The binder covers a mixed surface on a short-chain dehydrogenase: glycine-rich loops with exposed backbone, nearby arginines, and a stretch of aromatic and other nonpolar side chains.

Target sequence: MTNKLDFSKELIGRRALVTGGTRGIGAAIAQRLLDAGAKVVIAARTPNDDMPKGATFVAGDASTGEGVEAIATKALAALGGLDILVNNAGGASAFLAGSWTIPDQAWHDSMALNLFAAIRLTNAVLPALRASKAAAVVNLSSAAATMPFGPFAHYGAAKAALNYYSRTLAMELAPSGIRVNVVSPGVIATPGSEEFAKATPGFSADDWLRNIPLGRIGATEDIAEVVALLVSDRGKFLTGANYPADGGMTAR

Starting binder, an 88-residue helical miniprotein: MTEKEKLKQLVKRMEQAFEFIESISDDDEALKEYSKDFLDQAIELLDKFNNENADKLKEELKELKEDKDFDSVDEVAIHFIKLIKESQ

The two are predicted to dock like this:
Amino acid sequence: MTNKLDFSKELIGRRALVTGGTRGIGAAIAQRLLDAGAKVVIAARTPNDDMPKGATFVAGDASTGEGVEAIATKALAALGGLDILVNNAGGASAFLAGSWTIPDQAWHDSMALNLFAAIRLTNAVLPALRASKAAAVVNLSSAAATMPFGPFAHYGAAKAALNYYSRTLAMELAPSGIRVNVVSPGVIATPGSEEFAKATPGFSADDWLRNIPLGRIGATEDIAEVVALLVSDRGKFLTGANYPADGGMTAR
Amino acid sequence: MTEKEKLKQLVKRMEQAFEFIESISDDDEALKEYSKDFLDQAIELLDKFNNENADKLKEELKELKEDKDFDSVDEVAIHFIKLIKESQ
């Protein structure tokens, strides 16, 4: 009799918090951890009808210290502890007229949401992670952190700082058995682009595809699989690294 | 580069930027906020063109911006991408 790999139970007994978990990559990550048997809390400012049904929702604004404290308090109360932290909260607008036109406030907002949110939340739940026998942290960065994308300079700068912070944190927490890794998504399909493609015969995404060696835009599930590996026992020897999930976009 | 070529380049960059905003925004409120800010910037940039196609796109984006509090964030994104693609 041969044993087959079965990931549907690999996270039974694990308690996970996913920020920005109500849509996009965060929702796919949360669903994937649920599918593996984890107990999952998702955090965002507001819920929506499409968020993972098996997750517990907690409200909070990750861009503020008070919002992070609310998320941590509510998540720990719901979970009874924490084994998996996924810092996925993020976002920014674009500025097409050159990075020197990005308003000062947009720079501050980007640092608050795309960098400080992860730092603050990690600090707030660190005692719970230290009490875990299998703690893992994944920070969601971006290809924009290493590949210049001028309209998003403020976003890319914050994510580049997150990469450095994550590497330092991983070294400091390794003696405690807490693993810390980064996943850097490339171009990922969105509801808007998918619905347009369905409604428009002959639609082509050629402009993005020219920059993606694997010849396709990624799905949110492509990112979720990397996260699942990193937070599971399959990732027990993985810490301090950044994993591009971008179809080869940043390797050039 | 001609004004027509500059407009085509701008519109293509607008499409790519908006698709990226949608992909990186972590919740519906963030996407709504960033989309409105981006629409304001796109309208402002189009206003610098003296071109009938730019004026038409600008007015369509103004109408999209005023649509019913973005009744669905995904519907706003779909409509924007449709407008941009049709303008090319």
């Amino acid at each position: 009799m041969t044993n087959k790999l079965d990931f549907s139970k690999e996270l039974i007994g694990r308690r996970a918090l996913v920020t920005g978990g109500t849509r996009g990559i965060g929702a796919a990550i949360a669903q994937r951890l649920l599918d593996a048997g984890a107990k999952v809390v998702i955090a965002a400012r507001t819920p929506n009808d499409d968020m993972p049904k098996g997750a517990t929702f907690v409200a909070g604004d990750a861009s503020t210290g008070e919002g992070v404290e609310a998320i941590a308090t509510k998540a720990l109360a719901a979970l009874g502890g924490l084994d998996i932290l996924v810092n996925n909260a993020g976002g920014a607008s674009a500025f097409l007229a050159g990075s020197w036109t990005i308003p000062d406030q947009a720079w501050h907002d980007s640092m608050a949401l795309n960098l400080f949110a992860a730092i603050r939340l990690t600090n707030a739940v660190l005692p719970a992670l230290r009490a875990s026998k299998a703690a893992a942290v994944v920070n969601l960065s971006s290809a924009a952190a290493t590949m210049p994308f001028g309209p998003f300079a403020h976003y890319g700068a914050a994510k580049a700082a997150l990469n450095y912070y994550s590497r330092t944190l991983a070294m400091e927490l390794a003696p405690s058995g807490i693993r810390v890794n980064v996943v850097s998504p490339g171009v990922i399909a969105t509801p808007g682009s998918e619905e347009f493609a369905k409604a428009t015969p002959g639609f082509s995404a050629d402009d993005w595809l020219r920059n993606i060696p694997l010849g396709r835009i990624g799905a949110t599930e492509d990112i979720a699989e990397v996260v699942a590996l990193l937070v599971s026992d399959r990732g027990k020897f993985l810490t301090g690294a950044n994993y591009p999930a971008d179809g080869g976009m940043t390797a050039r | 580069m001609t004004e027509k070529e500059k407009l085509k380049q701008l519109v293509k960059r607008m499409e790519q930027a908006f698709e990226f905003i949608e992909s990186i925004s972590d919740d519906d409120e963030a996407l709504k906020e960033y989309s409105k800010d981006f629409l304001d910037q796109a309208i402002e940039l189009l206003d610098k063109f003296n071109n009938e196609n730019a004026d038409k796109l600008k007015e369509e984006l103004k109408e999209l911006k005023e649509d019913k509090d973005f009744d669905s964030v995904d519907e706003v994104a779909i409509h924007f991408i449709k407008l941009i693609k049709e303008s090319q």

All structures here are models, and every verdict on binding is a prediction drawn from them, with nothing measured. Each mutant is built on the best design so far and compared with it; its substitutions, always in the binder, are kept only if it does better.

## Mutant 1: Q16M+F18Y+S23Q

In the binder's first helix, Gln16 rests on target Trp208, Phe18 has no stable partner, and Ser23 only grazes target Ile25, Ile188 and Thr190. The mutant outperforms the start in silico, and all three substitutions carry forward. Met16 stays on Trp208 and Tyr18 remains unengaged. Gln23 packs against Ile188 and hydrogen-bonds to the target backbone at Gly186 and Ile188, so its longer reach is the likeliest source of the gain.

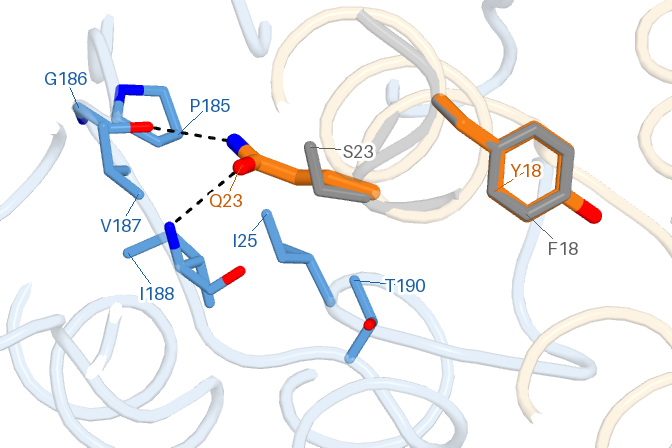
S23Q and F18Y near target Gly186, Ile188 and Thr190, with old side chains gray, new ones orange and target residues blue. Here and below, any dashes link polar atoms that lie close in one sampled model; the text follows the consensus of the predictions, so the two can differ.

## Mutant 2: E19N+F38Q+A77Y

Binder Glu19 hydrogen-bonds to target Trp208, Phe38 in helix 2 covers target Ala94 and Leu96, and Ala77 in helix 4 skims target Gly192. Computed binding goes down. Tyr77 reaches target Phe196 and Gln38 bonds to the Ala94 backbone, but Gln38 leaves Leu96 and the shorter Asn19 loses the Trp208 bond. Those losses may outweigh the additions.

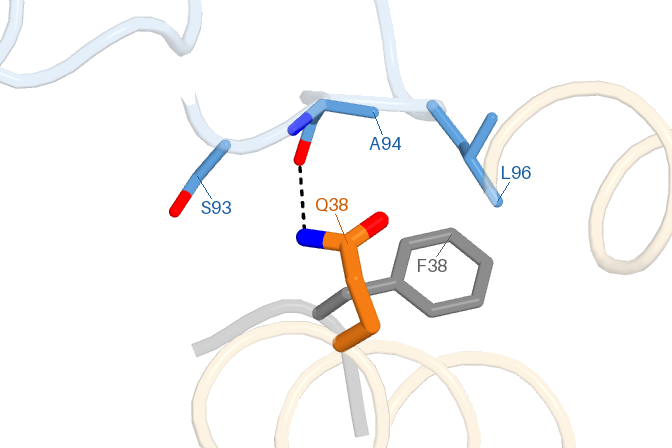
F38Q beside target Ser93, Ala94 and Leu96.

## Mutant 3: F20Y+S25W+E33Q

Binder Phe20 sits among target Ala144, Phe149, Phe152 and Tyr155. In the following loop, Ser25 makes a backbone hydrogen bond to target Arg23, while Glu33 pairs with target Arg45. This mutant is predicted to bind far worse. Tyr20 bonds to target Ser142 but leaves Ala144, Trp25 packs on target Gly91, Ala92 and Leu113, and Gln33 loses the salt bridge. Despite the new contacts, the added bulk may disturb the fit: binder Asp26 no longer packs on target Gly90.

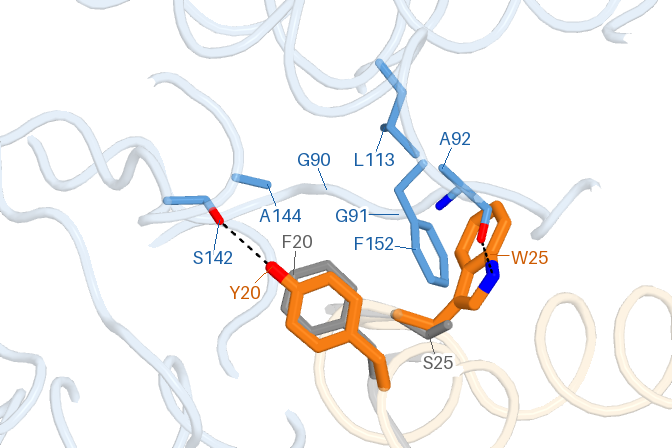
F20Y and S25W among target Gly91, Ala92, Leu113, Ser142 and Phe152.

## Mutant 4: D26M+Q41W+K85F

The binder's loop residue Asp26 nestles against target Ala89 and Gly90, hydrogen-bonding to the latter's backbone. Gln41 touches target Phe95, and Lys85 lies on target Phe196 and Phe203. Computed binding drops sharply, and no reliable pose emerges. Methionine cannot reproduce aspartate's polar bonding, which is one possible cause.

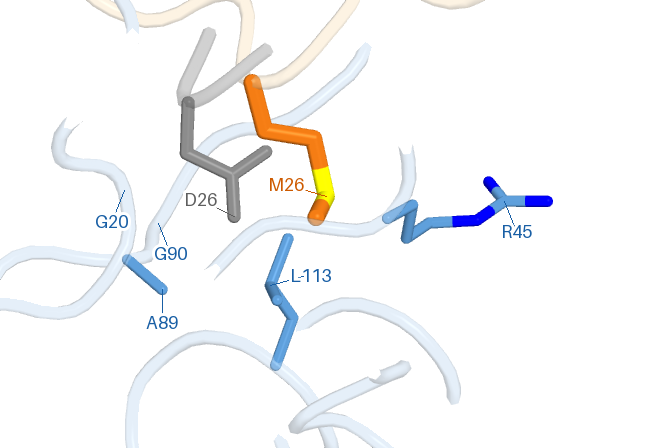
D26M near target Gly20, Ala89 and Gly90.

## Mutant 5: A17G+D27E+I78F

Binder Ala17 packs on target Phe152, and Ile78 on target Gly192 and Glu195. Asp27 touches target Ala44 and holds Arg45 by a salt bridge and a bond to its backbone. The mutant underperforms in silico. Glu27 keeps both Arg45 links and Phe78 finds target Phe196, but Gly17 hardly reaches Phe152. Glycine probably costs both packing and helix stability.

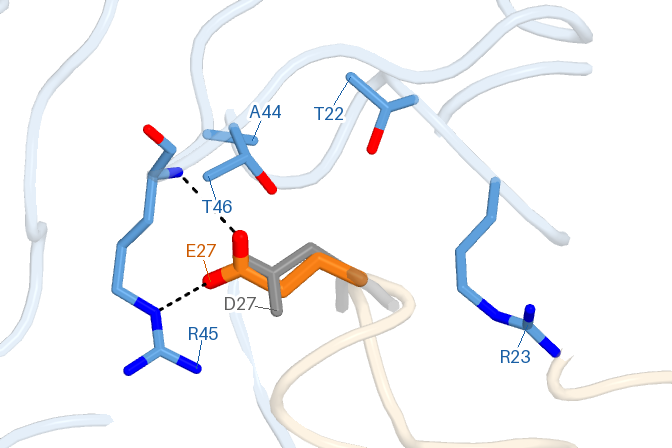
D27E beside target Ala44, Arg45 and Thr46.

## Mutant 6: Q23Y+D27H+L31D

Binder Gln23 bonds to the target backbone at Gly186 and Ile188, Asp27 pairs with target Arg45, and Leu31 brushes target Arg23. Predicted binding is much worse, with no dependable placement of the binder. Tyrosine lacks the amide that reads that backbone and histidine lacks the negative charge, so two polar anchors may go at once.

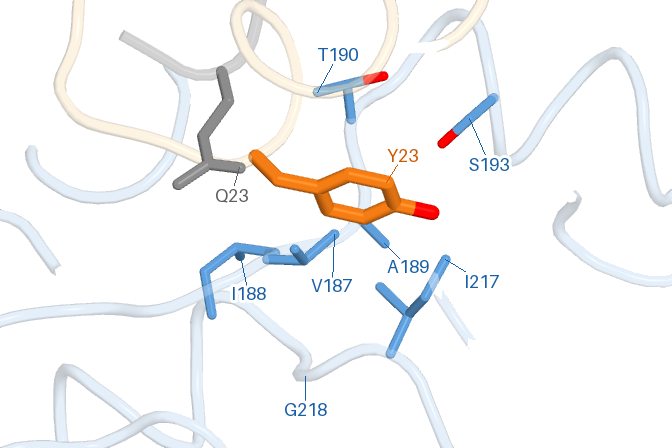
Q23Y, laid onto the earlier design's pose, near target Val187, Ile188 and Thr190.

## Mutant 7: K12G+E33K+K85E

Binder Lys12 leans on target Asp207, Glu33 pairs with target Arg45, and Lys85 lies across target Phe196 and Phe203. Computed binding is essentially unchanged, and the substitutions are not kept. Gly12 and Glu85 have no lasting contacts, while Lys33 finds a new salt bridge with target Asp109. These positions appear tolerant, though gains and losses could be cancelling.

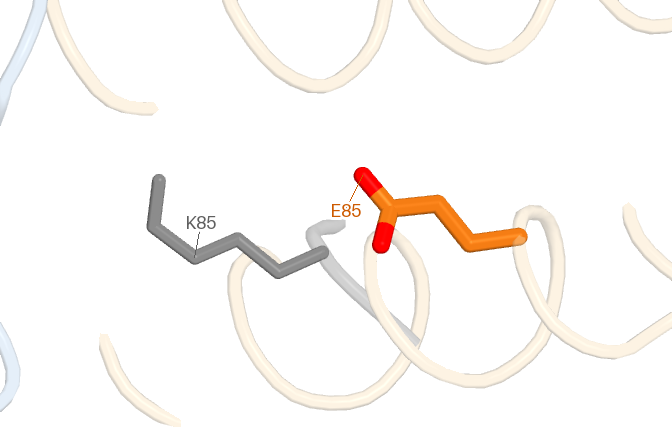
K85E, with the old binder laid onto the new pose and no target residue close enough to draw.

## Mutant 8: S25G+E29P+A77I

Binder Ser25 bonds through its backbone to target Arg23. Glu29 lightly touches target Arg45 and Thr46, as Ala77 does target Gly192. The mutant underperforms badly in silico, and its pose is uncertain. A flexible glycine in the loop and a proline early in helix 2 could together alter the shape of this turn.

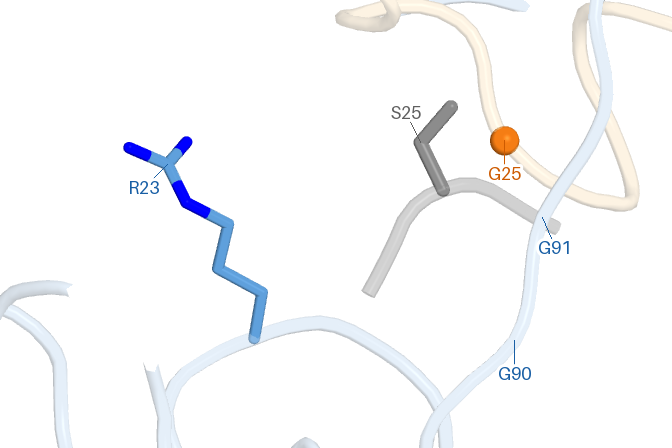
S25G near target Arg23, Gly90 and Gly91.

## Mutant 9: Q23M+D28T+E33A

Binder Gln23 hydrogen-bonds to target Gly186 and Ile188, while Asp28 and Glu33 form salt bridges with target Arg23 and Arg45, respectively. Computed binding falls. Met23 packs on target Val187, Ile188 and Thr190 without the hydrogen bonds, and neither Thr28 nor Ala33 can pair with arginine. Nonpolar packing seems a poor trade for these polar links.

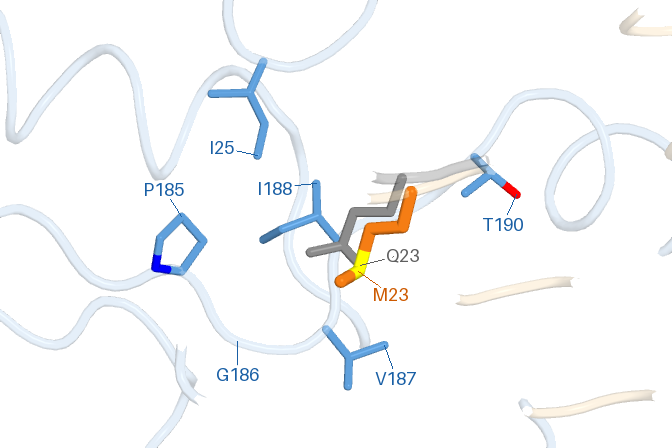
Q23M against target Gly186, Val187, Ile188 and Thr190.

## Mutant 10: D26V+Y34W+Q41E

Binder Asp26 bonds to target Gly90, Tyr34 lies along target Gly91, Ala92 and Ser93, and Gln41 touches target Phe95. The prediction is for far worse binding, and the model settles on no trustworthy complex. A branched, nonpolar valine may suit the Gly90 backbone poorly, although the larger ring at 34 or the charge at 41 could also be responsible.

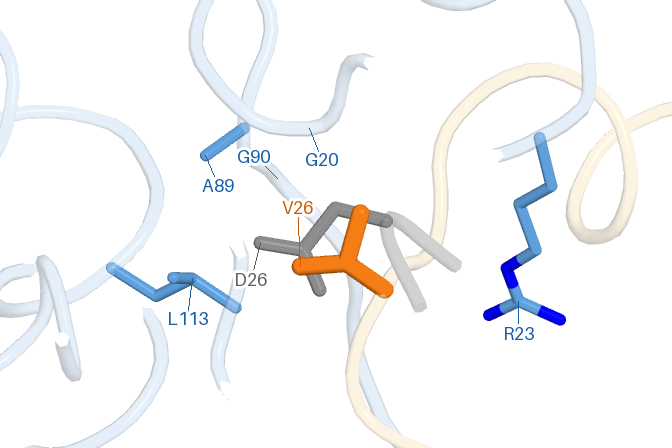
D26V near target Gly20, Ala89 and Gly90.

## Mutant 11: F20E+A30Q+I81V

Binder Phe20 fills the aromatic patch formed by target Phe149, Phe152 and Tyr155. Ala30 just reaches target Arg45, and Ile81 skims target Gly192, Ser193 and Phe196. The mutant is predicted to bind worse. Gln30 makes only glancing contacts and Val81 packs on Phe196. Glu20 retains Phe152 alone, suggesting that a carboxylate cannot stand in for the ring.

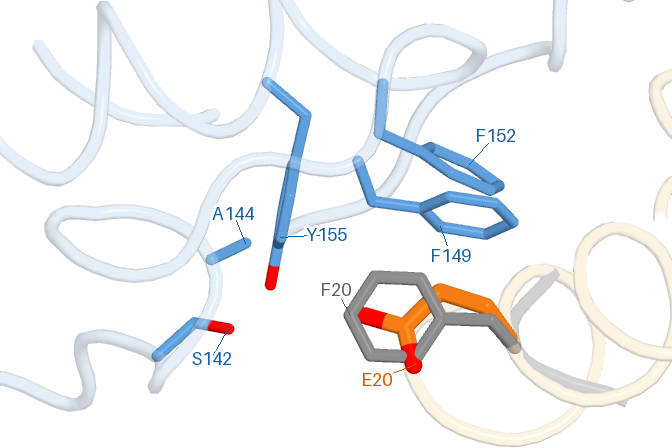
F20E facing target Ala144, Phe149, Phe152 and Tyr155.

## Mutant 12: M16K+Q23S+K85S

Binder Met16 rests on target Trp208, Gln23 bonds to target Gly186 and Ile188, and Lys85 covers target Phe196 and Phe203. In silico, the mutant underperforms. Lys16 keeps Trp208 and adds target Asp207, while both serines make only faint contact. Since mutant 7 tolerates losing Lys85, the return to a short side chain at 23 is the likelier cause.

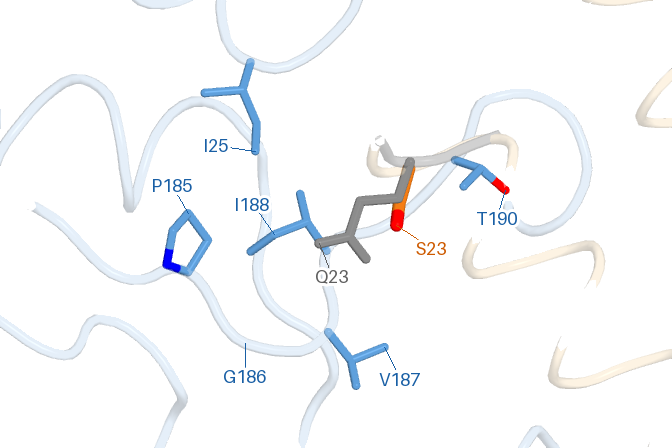
Q23S near target Gly186, Ile188 and Thr190.

## Mutant 13: F20L+F38W+I78H

Binder Phe20 occupies the aromatic patch, Phe38 covers target Ala94 and Leu96, and Ile78 meets target Gly192 and Glu195. Computed binding declines. Leu20 keeps target Phe149 and Phe152 but misses Ala144 and Tyr155, Trp38 scarcely meets Leu96, and His78 shifts to target Phe196. Shape seems to matter here as well as hydrophobicity.

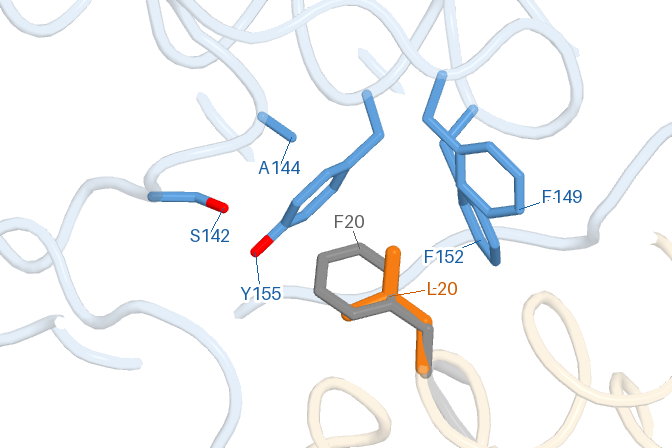
F20L among target Ala144, Phe149, Phe152 and Tyr155.

## Mutant 14: L10F+S25A+F80M

Binder Leu10 and Phe80 have no persistent target contacts, and Ser25 makes its backbone bond to target Arg23. The mutant is predicted to bind better and becomes the best design so far, with all three substitutions retained. Phe10 reaches target Leu96, Ala25 preserves the backbone bond, and Met80 stays off the interface. Binder Tyr34 and Asp37 gain hydrogen bonds to target Ala92 and Ser93, respectively. Extra cover on Leu96 plausibly helps, though no substitution is tested alone.

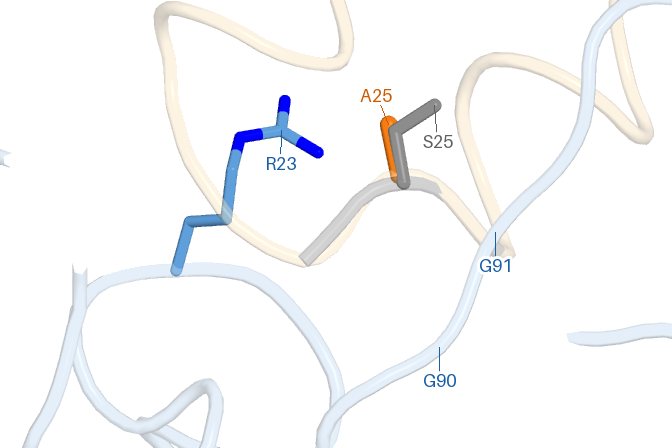
S25A beside target Arg23, Gly90 and Gly91.

## Mutant 15: E29F+E33Y+Y34R

Binder Glu29 and Glu33 now both pair with target Arg45, and Tyr34 lines target Gly91 to Ser93, bonding to the Ala92 backbone. Computed binding goes down. Phe29 only packs on Arg45, Tyr33 disengages, and Arg34 keeps the packing without the hydrogen bond. Binder Asp27 also lets go of Arg45, so the lost charge pairing is a likely cause.

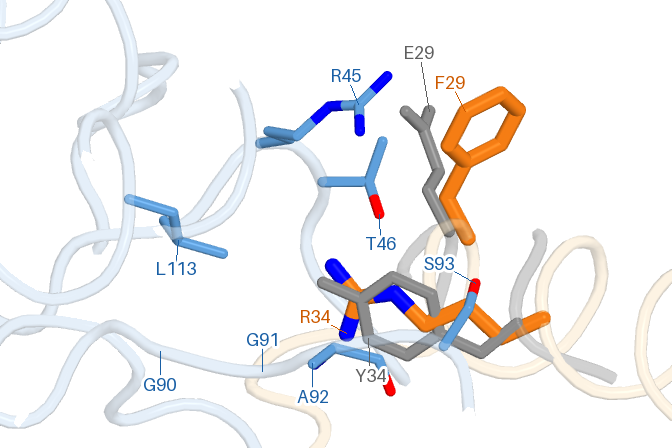
Y34R and E29F near target Arg45, Thr46, Gly91, Ala92 and Ser93.

## Mutant 16: F20D+D26E+K85E

Binder Phe20 sits in the aromatic patch, Asp26 fits against target Gly20, Ala89 and Gly90, and Lys85 lies on target Phe196 and Phe203. The mutant underperforms by a wide margin in silico. Asp20 keeps only target Phe152, and Glu85 disengages. Glu26 retains the backbone-to-backbone bond with Gly90 and pairs with target Arg45, but loses the other Gly90 bond and approaches the like-charged target Asp61. A poorly filled patch and an overlong acid probably both contribute.

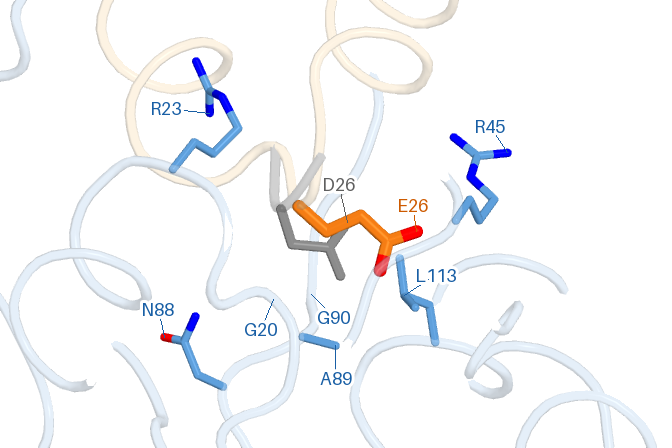
D26E among target Gly20, Arg45, Ala89, Gly90 and Leu113.

## Mutant 17: A25G+D28E+A30T

Binder Ala25 bonds through its backbone to target Arg23, Asp28 engages both that arginine and target Asn48, and Ala30 grazes target Arg45. Binding is predicted to be worse. Gly25 keeps its bond and Thr30 gains one to Arg45, but Glu28 slips away from both partners. The same charge on a longer side chain apparently misses the geometry.

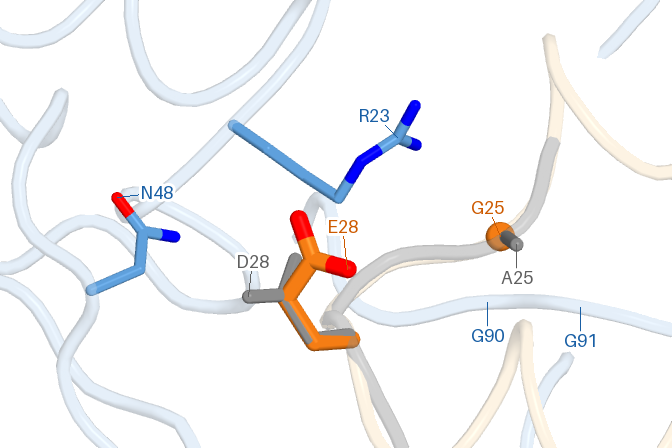
D28E and A25G near target Arg23, Asn48 and Gly90.

## Mutant 18: M16L+I21V+A25L

Binder Met16 rests on target Trp208, Ile21 spans target Ala94 and Phe152, and Ala25 bonds to target Arg23. Computed binding goes down steeply. Leu16 holds Trp208, but Val21 loses Ala94, Leu25 loses the backbone bond, and binder Asp74 no longer pairs with Arg23. As with tryptophan, a large residue at 25 may unseat the loop.

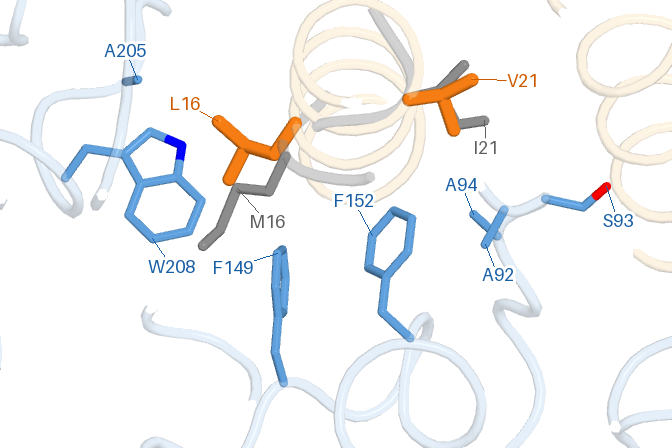
I21V and M16L near target Ala94, Phe149, Phe152 and Trp208.

## What the predictions favor

The best design overall is mutant 14, which carries L10F+Q16M+F18Y+S23Q+S25A+F80M relative to the start. It has a confidently modelled interface and is predicted to bind better than the starting binder.

Final sequence: MTEKEKLKQFVKRMEMAYEFIEQIADDDEALKEYSKDFLDQAIELLDKFNNENADKLKEELKELKEDKDFDSVDEVAIHMIKLIKESQ

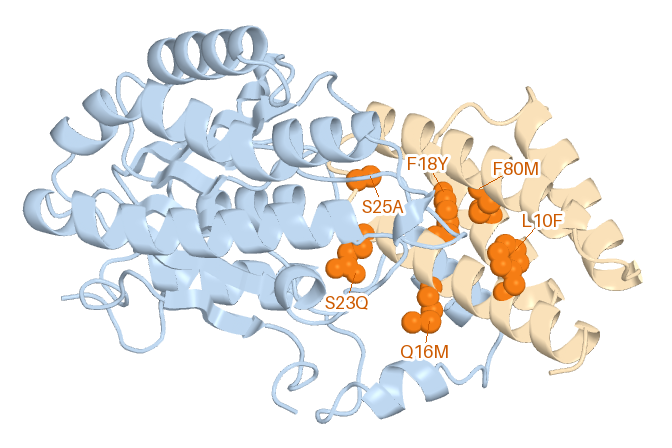
The final complex, with the target pale blue, the binder pale orange and side chains that differ from the start as orange spheres.

Because substitutions come in groups, preferences at single positions are inferences. The predictions favor phenylalanine at binder position 20, filling the target's Phe149, Phe152 and Tyr155 patch, with Ile21 alongside. They favor glutamine at 23, whose amide reaches the target backbone at Gly186 and Ile188. Nonpolar side chains at binder 10 and 38 cover target Leu96, and Tyr34 follows target Gly91 to Ser93.

The binder's loop appears most exacting: it suits alanine or serine at 25 and aspartate at 26, against target Gly90. Aspartates at 27 and 28 then meet target Arg45 and Arg23, while binder positions 12, 33 and 85 look more forgiving. The models argue against replacing Phe20, Gln23 or Asp26, putting bulk or glycine at 25, lengthening Asp28, and stripping away the acids that face the two arginines.